An arginine on an exposed helix, held by a salt bridge from the antibody, marked the centre of the binding site on the bacterial molybdopterin synthase sulfur carrier subunit. The binder was an antibody Fv. All structures and outcomes described here were computed, and none rests on a binding measurement.

Target sequence: MSIHVKLFAAFREIVGTGELDFPTEQARTVGELWGRLLARHPDLNAHVPSAAVNRMYAPLDQPLRAGDEVAFLPPVSGG

Starting design: VH: EVQLVESGAEVKKPGSSVKVSCMASGGSIRRYFISWVRQAPGQGLEWMGGIFPFIGTTNYAQKFQGRVTITADASTSTVYMELSSLRSEDTAVYYCAREVDLSPDPSGSPALGVWGQGTTVTVSS VL: QSALTQPASLSGSPGQSITISCSGSSSDLGDDNYVSWYQQHPGKAPKLIIYDDSKRPSGVSDRLSGSKSGTTASLTISGLQAEDEADYYCSSFALGNRYVFGGGTKLTVL

Predicted complex (target, then binder):
């Protein structure tokens, strides 16, 4: 069972793809999914993401289910 | 390379609590799930729980739910495990363990790749 | 008491191959579980020797190999040496970010 992950902008560049499937058993929430990506892609550690689940803004504690689409975007630079 | 250094041995009375620390040197713990695993004398390994230090989210084995608390301080690269209401059967060596670095193998699965030296906790009346 | 079942002890002679089995339920050791193996010498912390069912971490000898079929995982050690004498634990990474361990196997090299 998997989560469909979409990565944009700098995150896509760091990971080397804009899309990947992630096993649902390894992350119960949006925040845990990001943590699992950090373990695999160290350069993401310099960033705080914005996230959406099924095209709707999601906080880090949002639960995930199999088949969910999770998008991570870098925050908009204030400057 | 990364080392996990645990706090020193403890001798405790039944009914008290113990708090063991686990400090990473040579690297950060922020990117990894950190687990606590114990081993009673002459017995096998028993997973107690773990934490994602980035977000503070914990998961505990059902056996320890309500008695164990795991916390992290990312600024000092330290994770803590506190076990309350101690009994003689809690006498064990307590290990912290960090998951493997999957950056060289992003398709790989979680496993406990780096271990502390262990902290002996003795509970005696 | 352990979620995963291992033989309590095994023995072999130098130069032989030995296989340590690890079995569990389909929820503890099935298609959605990932197996790892740990070696522990007396008085030492466990050391990861196999992860993701069959992968070896850097620095682990190619004499050690892992496999999984159905609800059984196996660790094979070929060309047994005296330093292989240790306790061996299988572990499964299970749904909900939890680990379960086997009861351990004491391997004696005679």
């Amino acid at each position: 069972m998997s989560i469909h992950v979409k990565l944009f902008a700098a995150f896509r560049e760091i990971v080397g793809t804009g899309e990947l499937d992630f096993p649902t058993e390894q992350a119960r929430t949006v925040g845990e999914l990001w943590g699992r990506l950090l373990a695999r892609h160290p350069d993401l550690n310099a960033h705080v993401p914005s996230a959406a689940v099924n095209r709707m803004y999601a906080p880090l504690d949002q639960p995930l289910r199999a088949g969910d689409e999770v998008a991570f975007l870098p925050p908009v630079s204030g400057g | 390379e990364v080392q996990l250094v645990e706090s020193g041995a403890e001798v405790k009375k039944p009914g008290s609590s113990v708090k063991v620390s686990c400090m990473a040197s040579g690297g950060s713990i922020r990117r990894y799930f950190i687990s606590w695993v114990r081993q009673a004398p002459g017995q096998g390994l028993e997973w107690m729980g773990g934490i994602f230090p980035f977000i503070g989210t914990t998961n505990y084995a059902q056996k320890f739910q309500g008695r164990v608390t795991i916390t992290a301080d990312a600024s000092t690269s330290t994770v803590y495990m506190e076990l309350s209401s101690l009994r003689s059967e809690d006498t064990a060596v307590y290990y912290c363990a960090r998951e493997v670095d999957l950056s060289p193998d992003p398709s790989g699965s979680p496993a406990l790749g780096v271990w502390g030296q262990g902290t002996t906790v003795t509970v005696s009346s | 008491q352990s979620a995963l079942t291992q033989p309590a002890s095994l023995s072999g002679s130098p130069g032989q191959s030995i296989t340590i089995s690890c079995s569990g339920s389909s929820s503890d050791l099935g298609d959605d579980n990932y197996v790892s193996w740990y070696q522990q010498h007396p008085g030492k912390a466990p050391k990861l020797i196999i992860y993701d069912d069959s992968k070896r971490p850097s620095g682990v000898s190619d004499r050690l190999s892992g496999s999984k079929s159905g609800t059984t995982a196996s660790l094979t050690i070929s060309g047994l040496q005296a330093e292989d004498e240790a306790d061996y634990y299988c572990s499964s990474f299970a749904l909900g970010n939890r680990y379960v361990f086997g009861g351990g196997t004491k391997l004696t090299v005679l």

Numbering is sequential along each chain. Binder residues are labelled heavy or light, and all others belong to the target.

In the starting model, the central Arg36 paired with heavy Glu99 and touched heavy Phe52 and heavy Pro110. CDR-H2 lay along the helix near Gly31 and Glu32, while CDR-H1 and CDR-H3 gathered around its far end, from Leu38 to Asn45. The light chain mainly covered Glu25 and Gln26. Each step edited the working design, meaning the best design up to that point.

## Step 1: light position 95

The light p.Leu95Ser variant showed improved predicted binding and became the working design. Both leucine and serine at this CDR-L3 position rested against Glu25, but with serine the neighbouring light Gly96 and light Asn97 formed main-chain hydrogen bonds with that residue. Heavy Thr57 also gained a hydrogen bond to Glu32. A small polar side chain probably suited the acidic surface and let the loop settle closer.

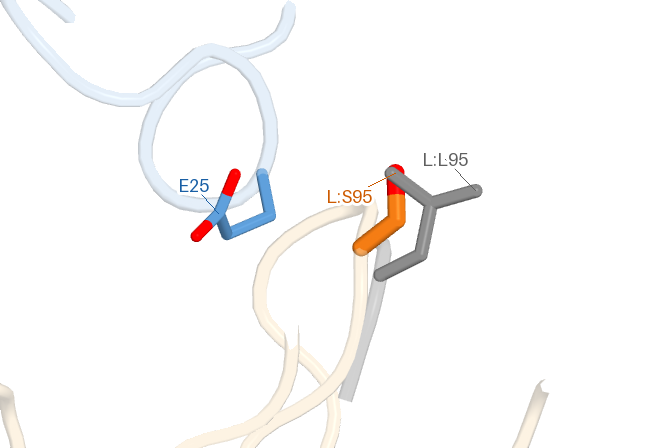
Light p.Leu95Ser beside target Glu25, with the old side chain in gray, the new one in orange and target residues in blue. These views use one predicted model apiece and draw its polar contacts as dashes; the text counts only contacts that most of the models share.

## Step 2: heavy position 57

The heavy p.Thr57Ser variant was predicted to be a better binder than the working design and was carried forward. Threonine in CDR-H2 had hydrogen-bonded to Glu32. Serine kept that bond, lay against Glu32 and added a bond to Arg28. Removing the methyl group may have freed the hydroxyl to serve both charged residues, apparently outweighing contacts that light Asn97 lost with Glu25 and Gln26.

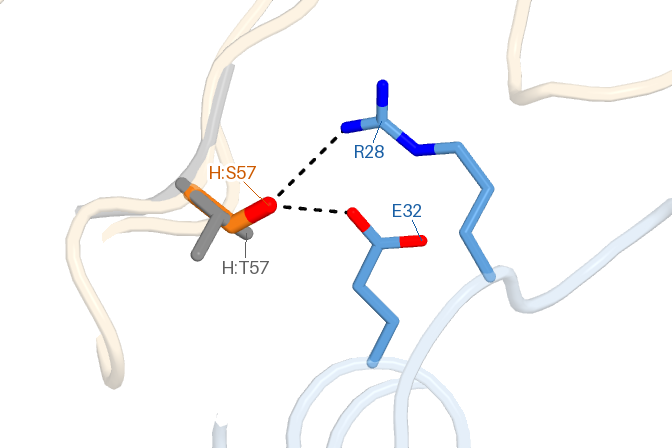
Heavy p.Thr57Ser with target Arg28 and Glu32.

## Step 3: heavy position 31

Judged against the working design, heavy p.Arg31Phe diminished predicted binding and was not kept. This CDR-H1 arginine had hydrogen-bonded to the backbone of Leu38 and Ala39 and also touched Pro42 and Asn45. Phenylalanine retained only packing against Leu38 and Asn45, and heavy Leu102 lost its main-chain bond with Ala39. The end of a helix exposes carbonyl oxygens, which a phenyl ring cannot satisfy with hydrogen bonds.

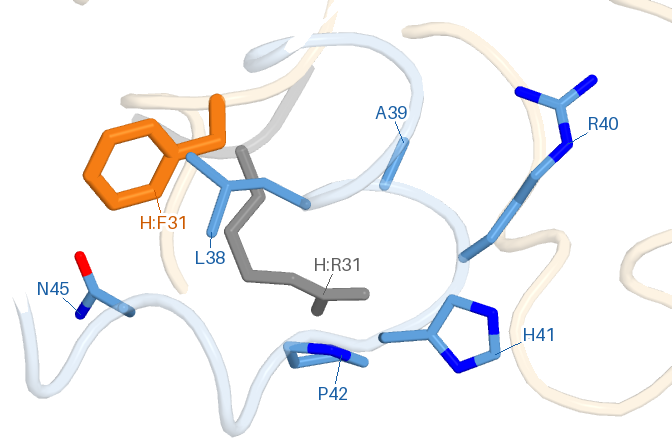
Heavy p.Arg31Phe with target Leu38 through Pro42 and Asn45.

## Step 4: heavy position 103

The heavy p.Ser103Glu variant showed greatly reduced predicted binding and was discarded. Serine in CDR-H3 had sat against Pro42, whereas glutamate only grazed Arg40 and formed no salt bridge. Heavy Leu102 lost its bond with Ala39, and heavy Pro106 gave up packing against Arg40 while reaching Phe22. The longer, charged side chain seemed to displace the loop, with new contacts near Glu25 and Gln26 failing to compensate.

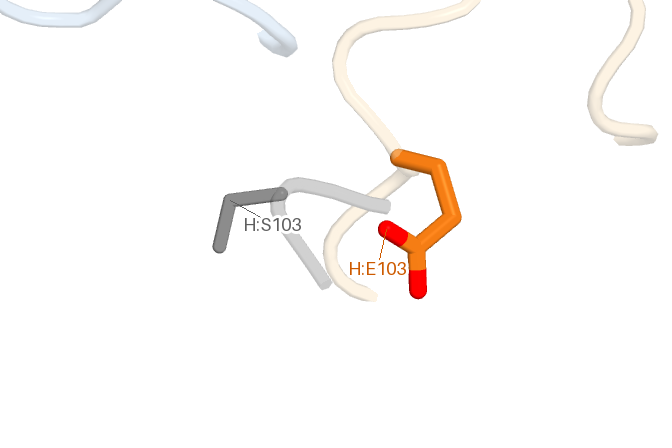
Heavy p.Ser103Glu, with the old binder laid onto the new pose and no target residue near enough to be drawn.

## Step 5: heavy position 110

The heavy p.Pro110Phe variant was computed to be a far worse binder than the working design, which was retained. Proline in CDR-H3 had fitted against Gln26 and Arg36. With phenylalanine the complex could not be placed reliably, so its contacts could not be read. Losing proline's compact ring and backbone constraint may have unsettled the loop.

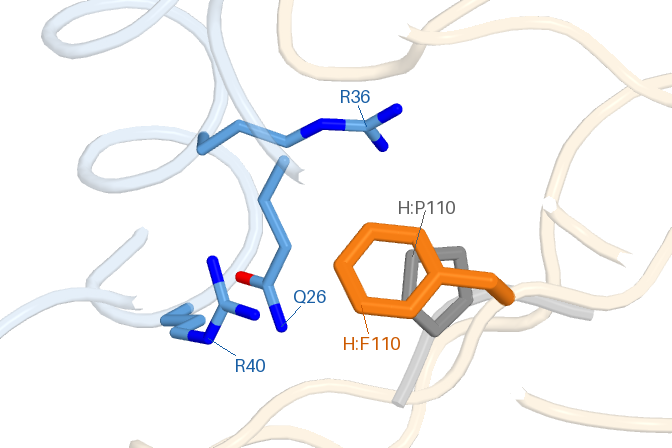
Heavy p.Pro110Phe with target Gln26, Arg36 and Arg40.

## Step 6: heavy position 52

Relative to the working design, heavy p.Phe52Val sharply diminished predicted binding and was dropped. The CDR-H2 phenylalanine had covered Glu32, Gly35 and Arg36, and the valine variant gave no dependable binding mode. Glycine leaves a flat patch on a helix that an aromatic ring can fill, and valine was probably too short to reach it.

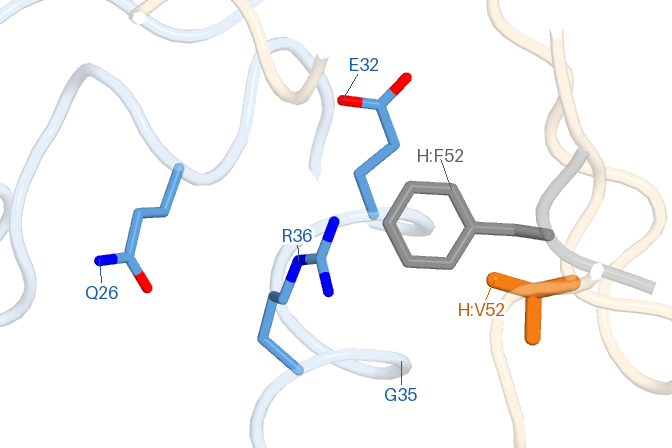
Heavy p.Phe52Val with target Gln26, Glu32, Gly35 and Arg36.

## Step 7: heavy position 102

The heavy p.Leu102Gly variant showed much weaker predicted binding and was set aside. Leucine in CDR-H3 had leaned on Arg40 and made a main-chain bond with Ala39, but glycine merely brushed them. Heavy Ser103 lost contact with Pro42, and heavy Pro106 its packing against Arg40 and His41, although new bonds to Gln26 appeared elsewhere. The leucine's fit probably helped seat this whole stretch of loop.

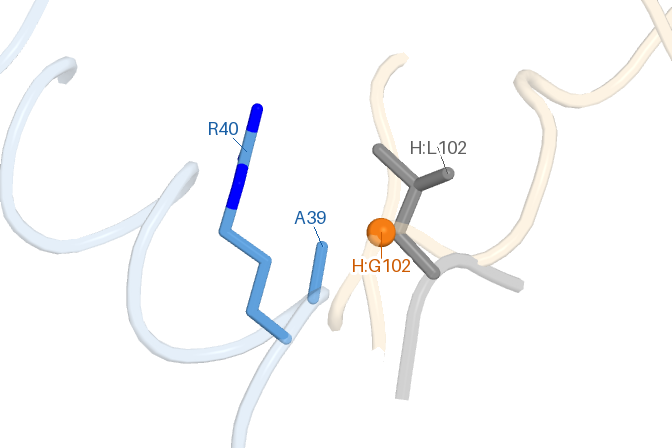
Heavy p.Leu102Gly with target Ala39 and Arg40.

## Step 8: heavy position 31

The heavy p.Arg31His variant was predicted to be a worse binder than the working design, so arginine stayed. Histidine touched only Leu38, giving up the bonds to the target backbone and the packing against Ala39, Pro42 and Asn45. Although it can donate hydrogen bonds, it presumably lacked arginine's reach and geometry.

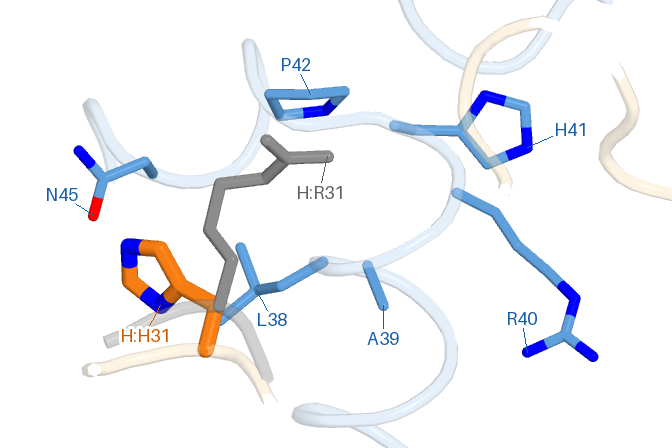
Heavy p.Arg31His with target Leu38 through Pro42 and Asn45.

## Step 9: light position 93

Judged against the working design, light p.Phe93Ile improved predicted binding and was adopted. Phenylalanine in CDR-L3 had rested on Gln26, while isoleucine made only glancing contact with Glu25 and Arg36. Heavy Asn59 gained a hydrogen bond to Arg28, light Asp32 gained one to the Met1 backbone, and light Asn97 recovered its main-chain bond with Glu25. Light Ser95 and light Gly96 lost contacts with Glu25, and light Asn97 its bond to Glu32. This mixed exchange did not clearly explain the gain.

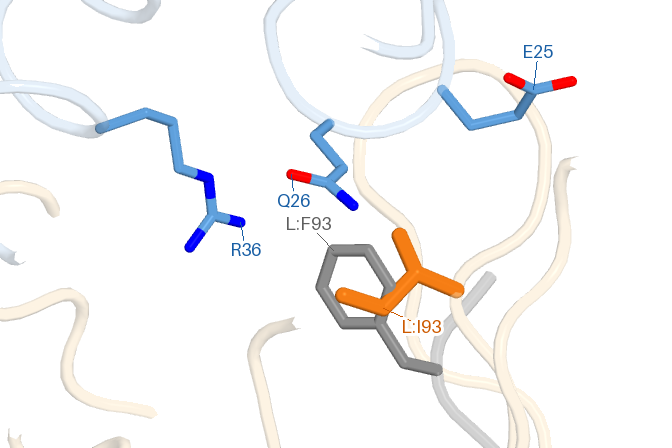
Light p.Phe93Ile with target Glu25, Gln26 and Arg36.

## Step 10: heavy position 33 and light position 97

The heavy p.Phe33Leu/light p.Asn97Tyr variant showed improved predicted binding, and both edits entered the working design. At heavy position 33 in CDR-H1, the old and new residues alike only skimmed Arg36. In CDR-L3, tyrosine kept asparagine's main-chain bond with Glu25 and contact with Gln26. It gave up a hydrogen bond to Arg36 but lay against Arg28 and Glu32, hydrogen-bonding to both. A ring tipped with a hydroxyl plausibly suited these long charged side chains, but neither edit was tested alone, so the credit could not be assigned.

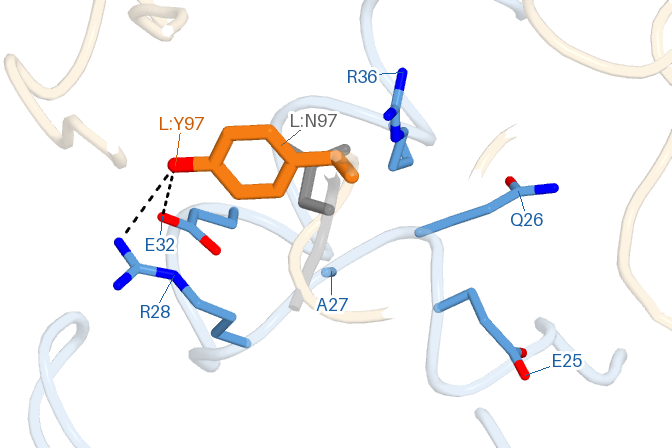
Light p.Asn97Tyr with target Glu25 through Arg28, Glu32 and Arg36.

## Step 11: heavy position 55

The heavy p.Ile55Tyr variant was modelled as a far worse binder than the working design and was rejected. Isoleucine in CDR-H2 had nestled against Gly31 and Glu32, and with tyrosine the docking became uncertain. The close approach to the start of the helix may have left no room for a long, rigid ring.

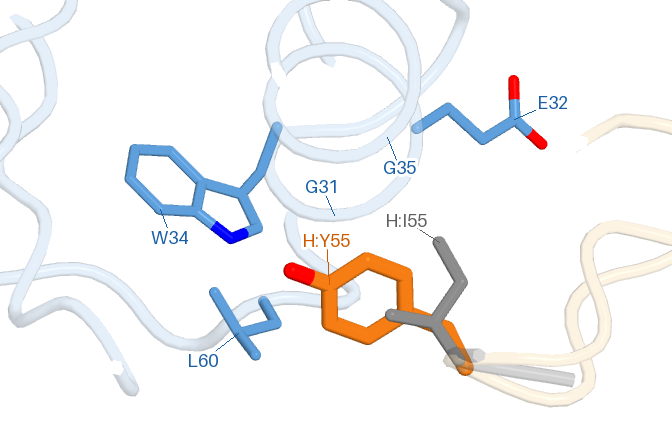
Heavy p.Ile55Tyr with target Gly31, Glu32, Trp34, Gly35 and Leu60.

## Step 12: heavy position 110

Compared with the working design, heavy p.Pro110Ala greatly diminished predicted binding and was not kept. Proline had again been touching Gln26 and Arg36, and alanine yielded no trustworthy model of the complex. Since both small and large replacements failed, the requirement appeared to be proline's particular shape or rigidity.

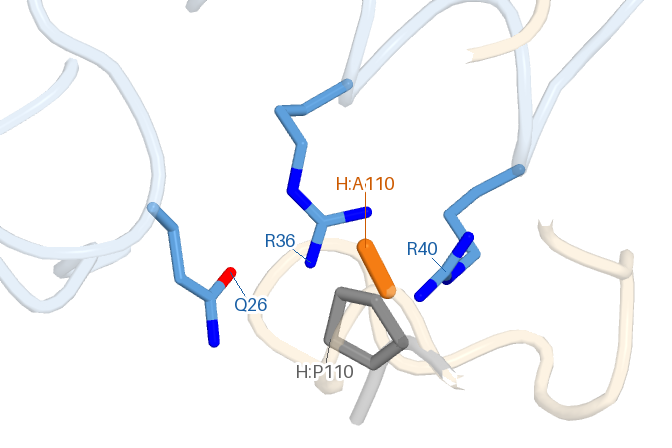
Heavy p.Pro110Ala with target Gln26, Arg36 and Arg40.

## Step 13: heavy position 102

The heavy p.Leu102Tyr variant showed greatly reduced predicted binding, and leucine was retained. Tyrosine kept neither the bond with Ala39 nor the packing against Arg40, and found no consistent partner. Heavy Ser103 again left Pro42 and heavy Pro106 lost packing against Arg40, although heavy Tyr32 reached Ala39. Together with the glycine result, this suggested a need for a medium-sized aliphatic side chain.

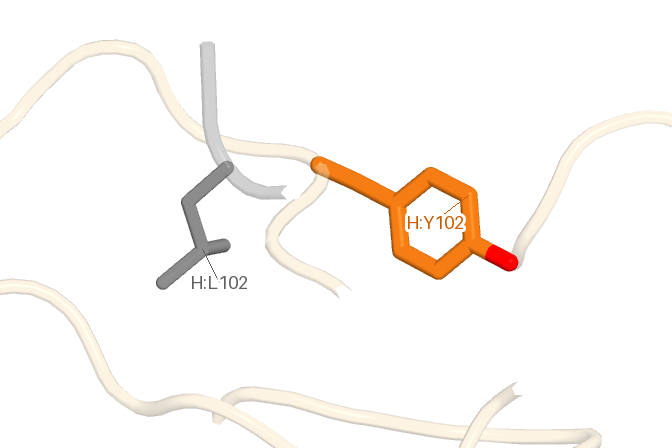
Heavy p.Leu102Tyr, with the old binder laid onto the new pose and no target residue within drawing range.

## Step 14: heavy position 33

The heavy p.Leu33Ile variant was predicted to be a much worse binder than the working design and was discarded. Leucine had made only marginal contact with Arg36, yet its isomer left the binding mode unresolved. Target contacts did not explain so large a loss. Branching next to the backbone, absent in leucine and phenylalanine, may have disturbed the packing of neighbouring loops.

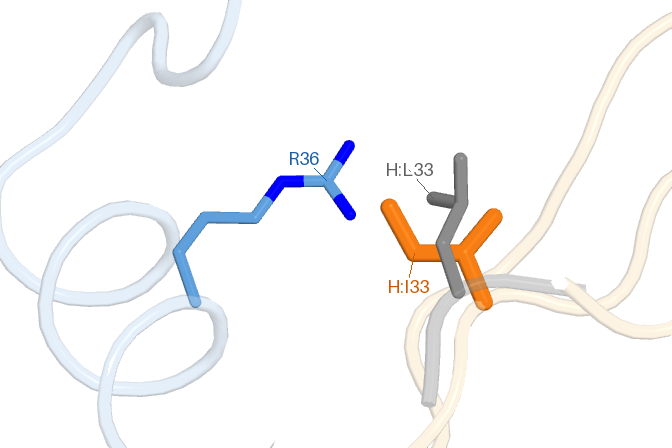
Heavy p.Leu33Ile beside target Arg36.

## Step 15: heavy position 33

Judged against the working design, heavy p.Leu33Arg severely diminished predicted binding and was dropped. Leucine's faint contact with Arg36 gave way to a complex that could not be modelled with confidence. A positive charge beside Arg36 could have been repulsive, but the isoleucine result suggested that shape also mattered here.

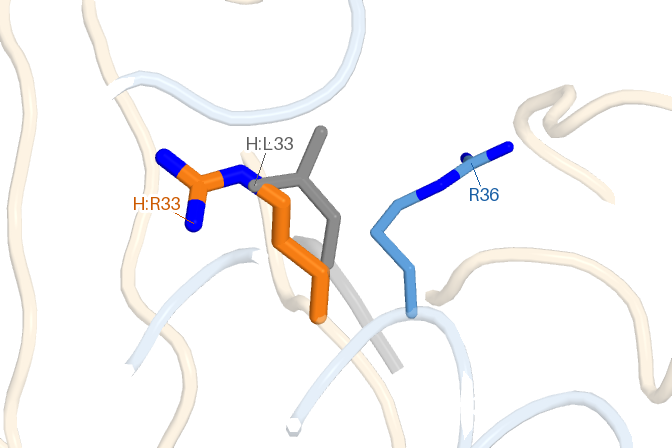
Heavy p.Leu33Arg beside target Arg36.

## Step 16: heavy position 31

The heavy p.Arg31Lys variant showed much weaker predicted binding and was not adopted. Lysine preserved the charge and the packing against Leu38, Pro42 and Asn45, but lost the hydrogen bonds to the backbone of Leu38 and Ala39. Heavy Pro106 also lost packing against Arg40. Every replacement tried here had forfeited those bonds, which pointed to arginine's guanidinium group rather than charge alone.

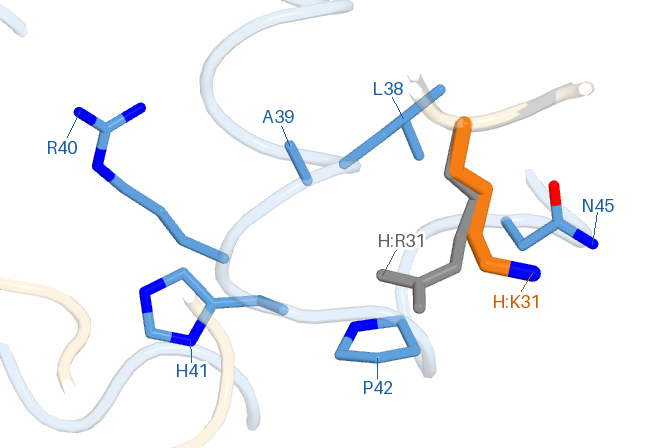
Heavy p.Arg31Lys with target Leu38 through Pro42 and Asn45.

## Step 17: heavy position 54

The heavy p.Phe54Tyr variant was predicted to be about as good a binder as the working design, which stayed unchanged. Tyrosine in CDR-H2 kept phenylalanine's contact with Leu38, added one with Trp34 and hydrogen-bonded to the Gly31 backbone. The new bond may only have repaid the cost of removing water from the hydroxyl.

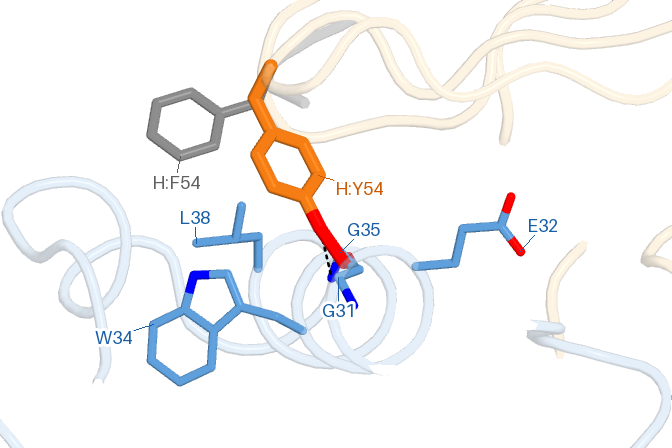
Heavy p.Phe54Tyr with target Gly31, Glu32, Trp34, Gly35 and Leu38.

## The final design

The best design overall was the one reached at step 10, carrying heavy p.Phe33Leu/p.Thr57Ser and light p.Phe93Ile/p.Leu95Ser/p.Asn97Tyr. Its interface was modelled with confidence, and its predicted binding was far better than that of the starting design.

Final design: VH: EVQLVESGAEVKKPGSSVKVSCMASGGSIRRYLISWVRQAPGQGLEWMGGIFPFIGSTNYAQKFQGRVTITADASTSTVYMELSSLRSEDTAVYYCAREVDLSPDPSGSPALGVWGQGTTVTVSS VL: QSALTQPASLSGSPGQSITISCSGSSSDLGDDNYVSWYQQHPGKAPKLIIYDDSKRPSGVSDRLSGSKSGTTASLTISGLQAEDEADYYCSSIASGYRYVFGGGTKLTVL

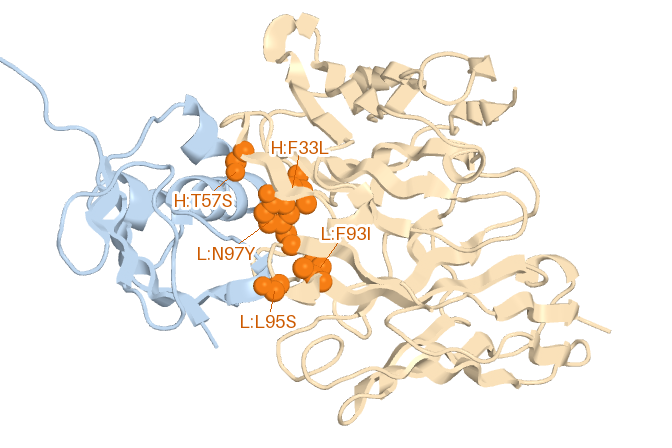
The whole final complex, with the target in pale blue, the binder in pale orange and the side chains that differ from the start as orange spheres.

## What the predictions favored

Along the helix, the predictions favored an aromatic ring at heavy 52 over Gly35, a compact hydrophobic residue at heavy 55, and proline at heavy 110 against Gln26 and Arg36. Heavy 54 accepted phenylalanine or tyrosine. The salt bridge from heavy Glu99 to Arg36 persisted but was never tested by an edit.

At the helix end, they favored arginine at heavy 31 to engage the target backbone, leucine at heavy 102 against Arg40, and a small residue at heavy 103 beside Pro42.

The gains came mostly around the charged patch of Glu25, Arg28 and Glu32, with serine at heavy 57 and light 95, isoleucine at light 93, and tyrosine at light 97 introduced together with leucine at heavy 33.

The predictions argued against replacing heavy Arg31 or heavy Pro110, shrinking heavy Phe52, placing tyrosine at heavy 55, or putting glycine or tyrosine at heavy 102. They also disfavored glutamate at heavy 103, and isoleucine or arginine at heavy 33, where even a residue with little target contact proved sensitive to change.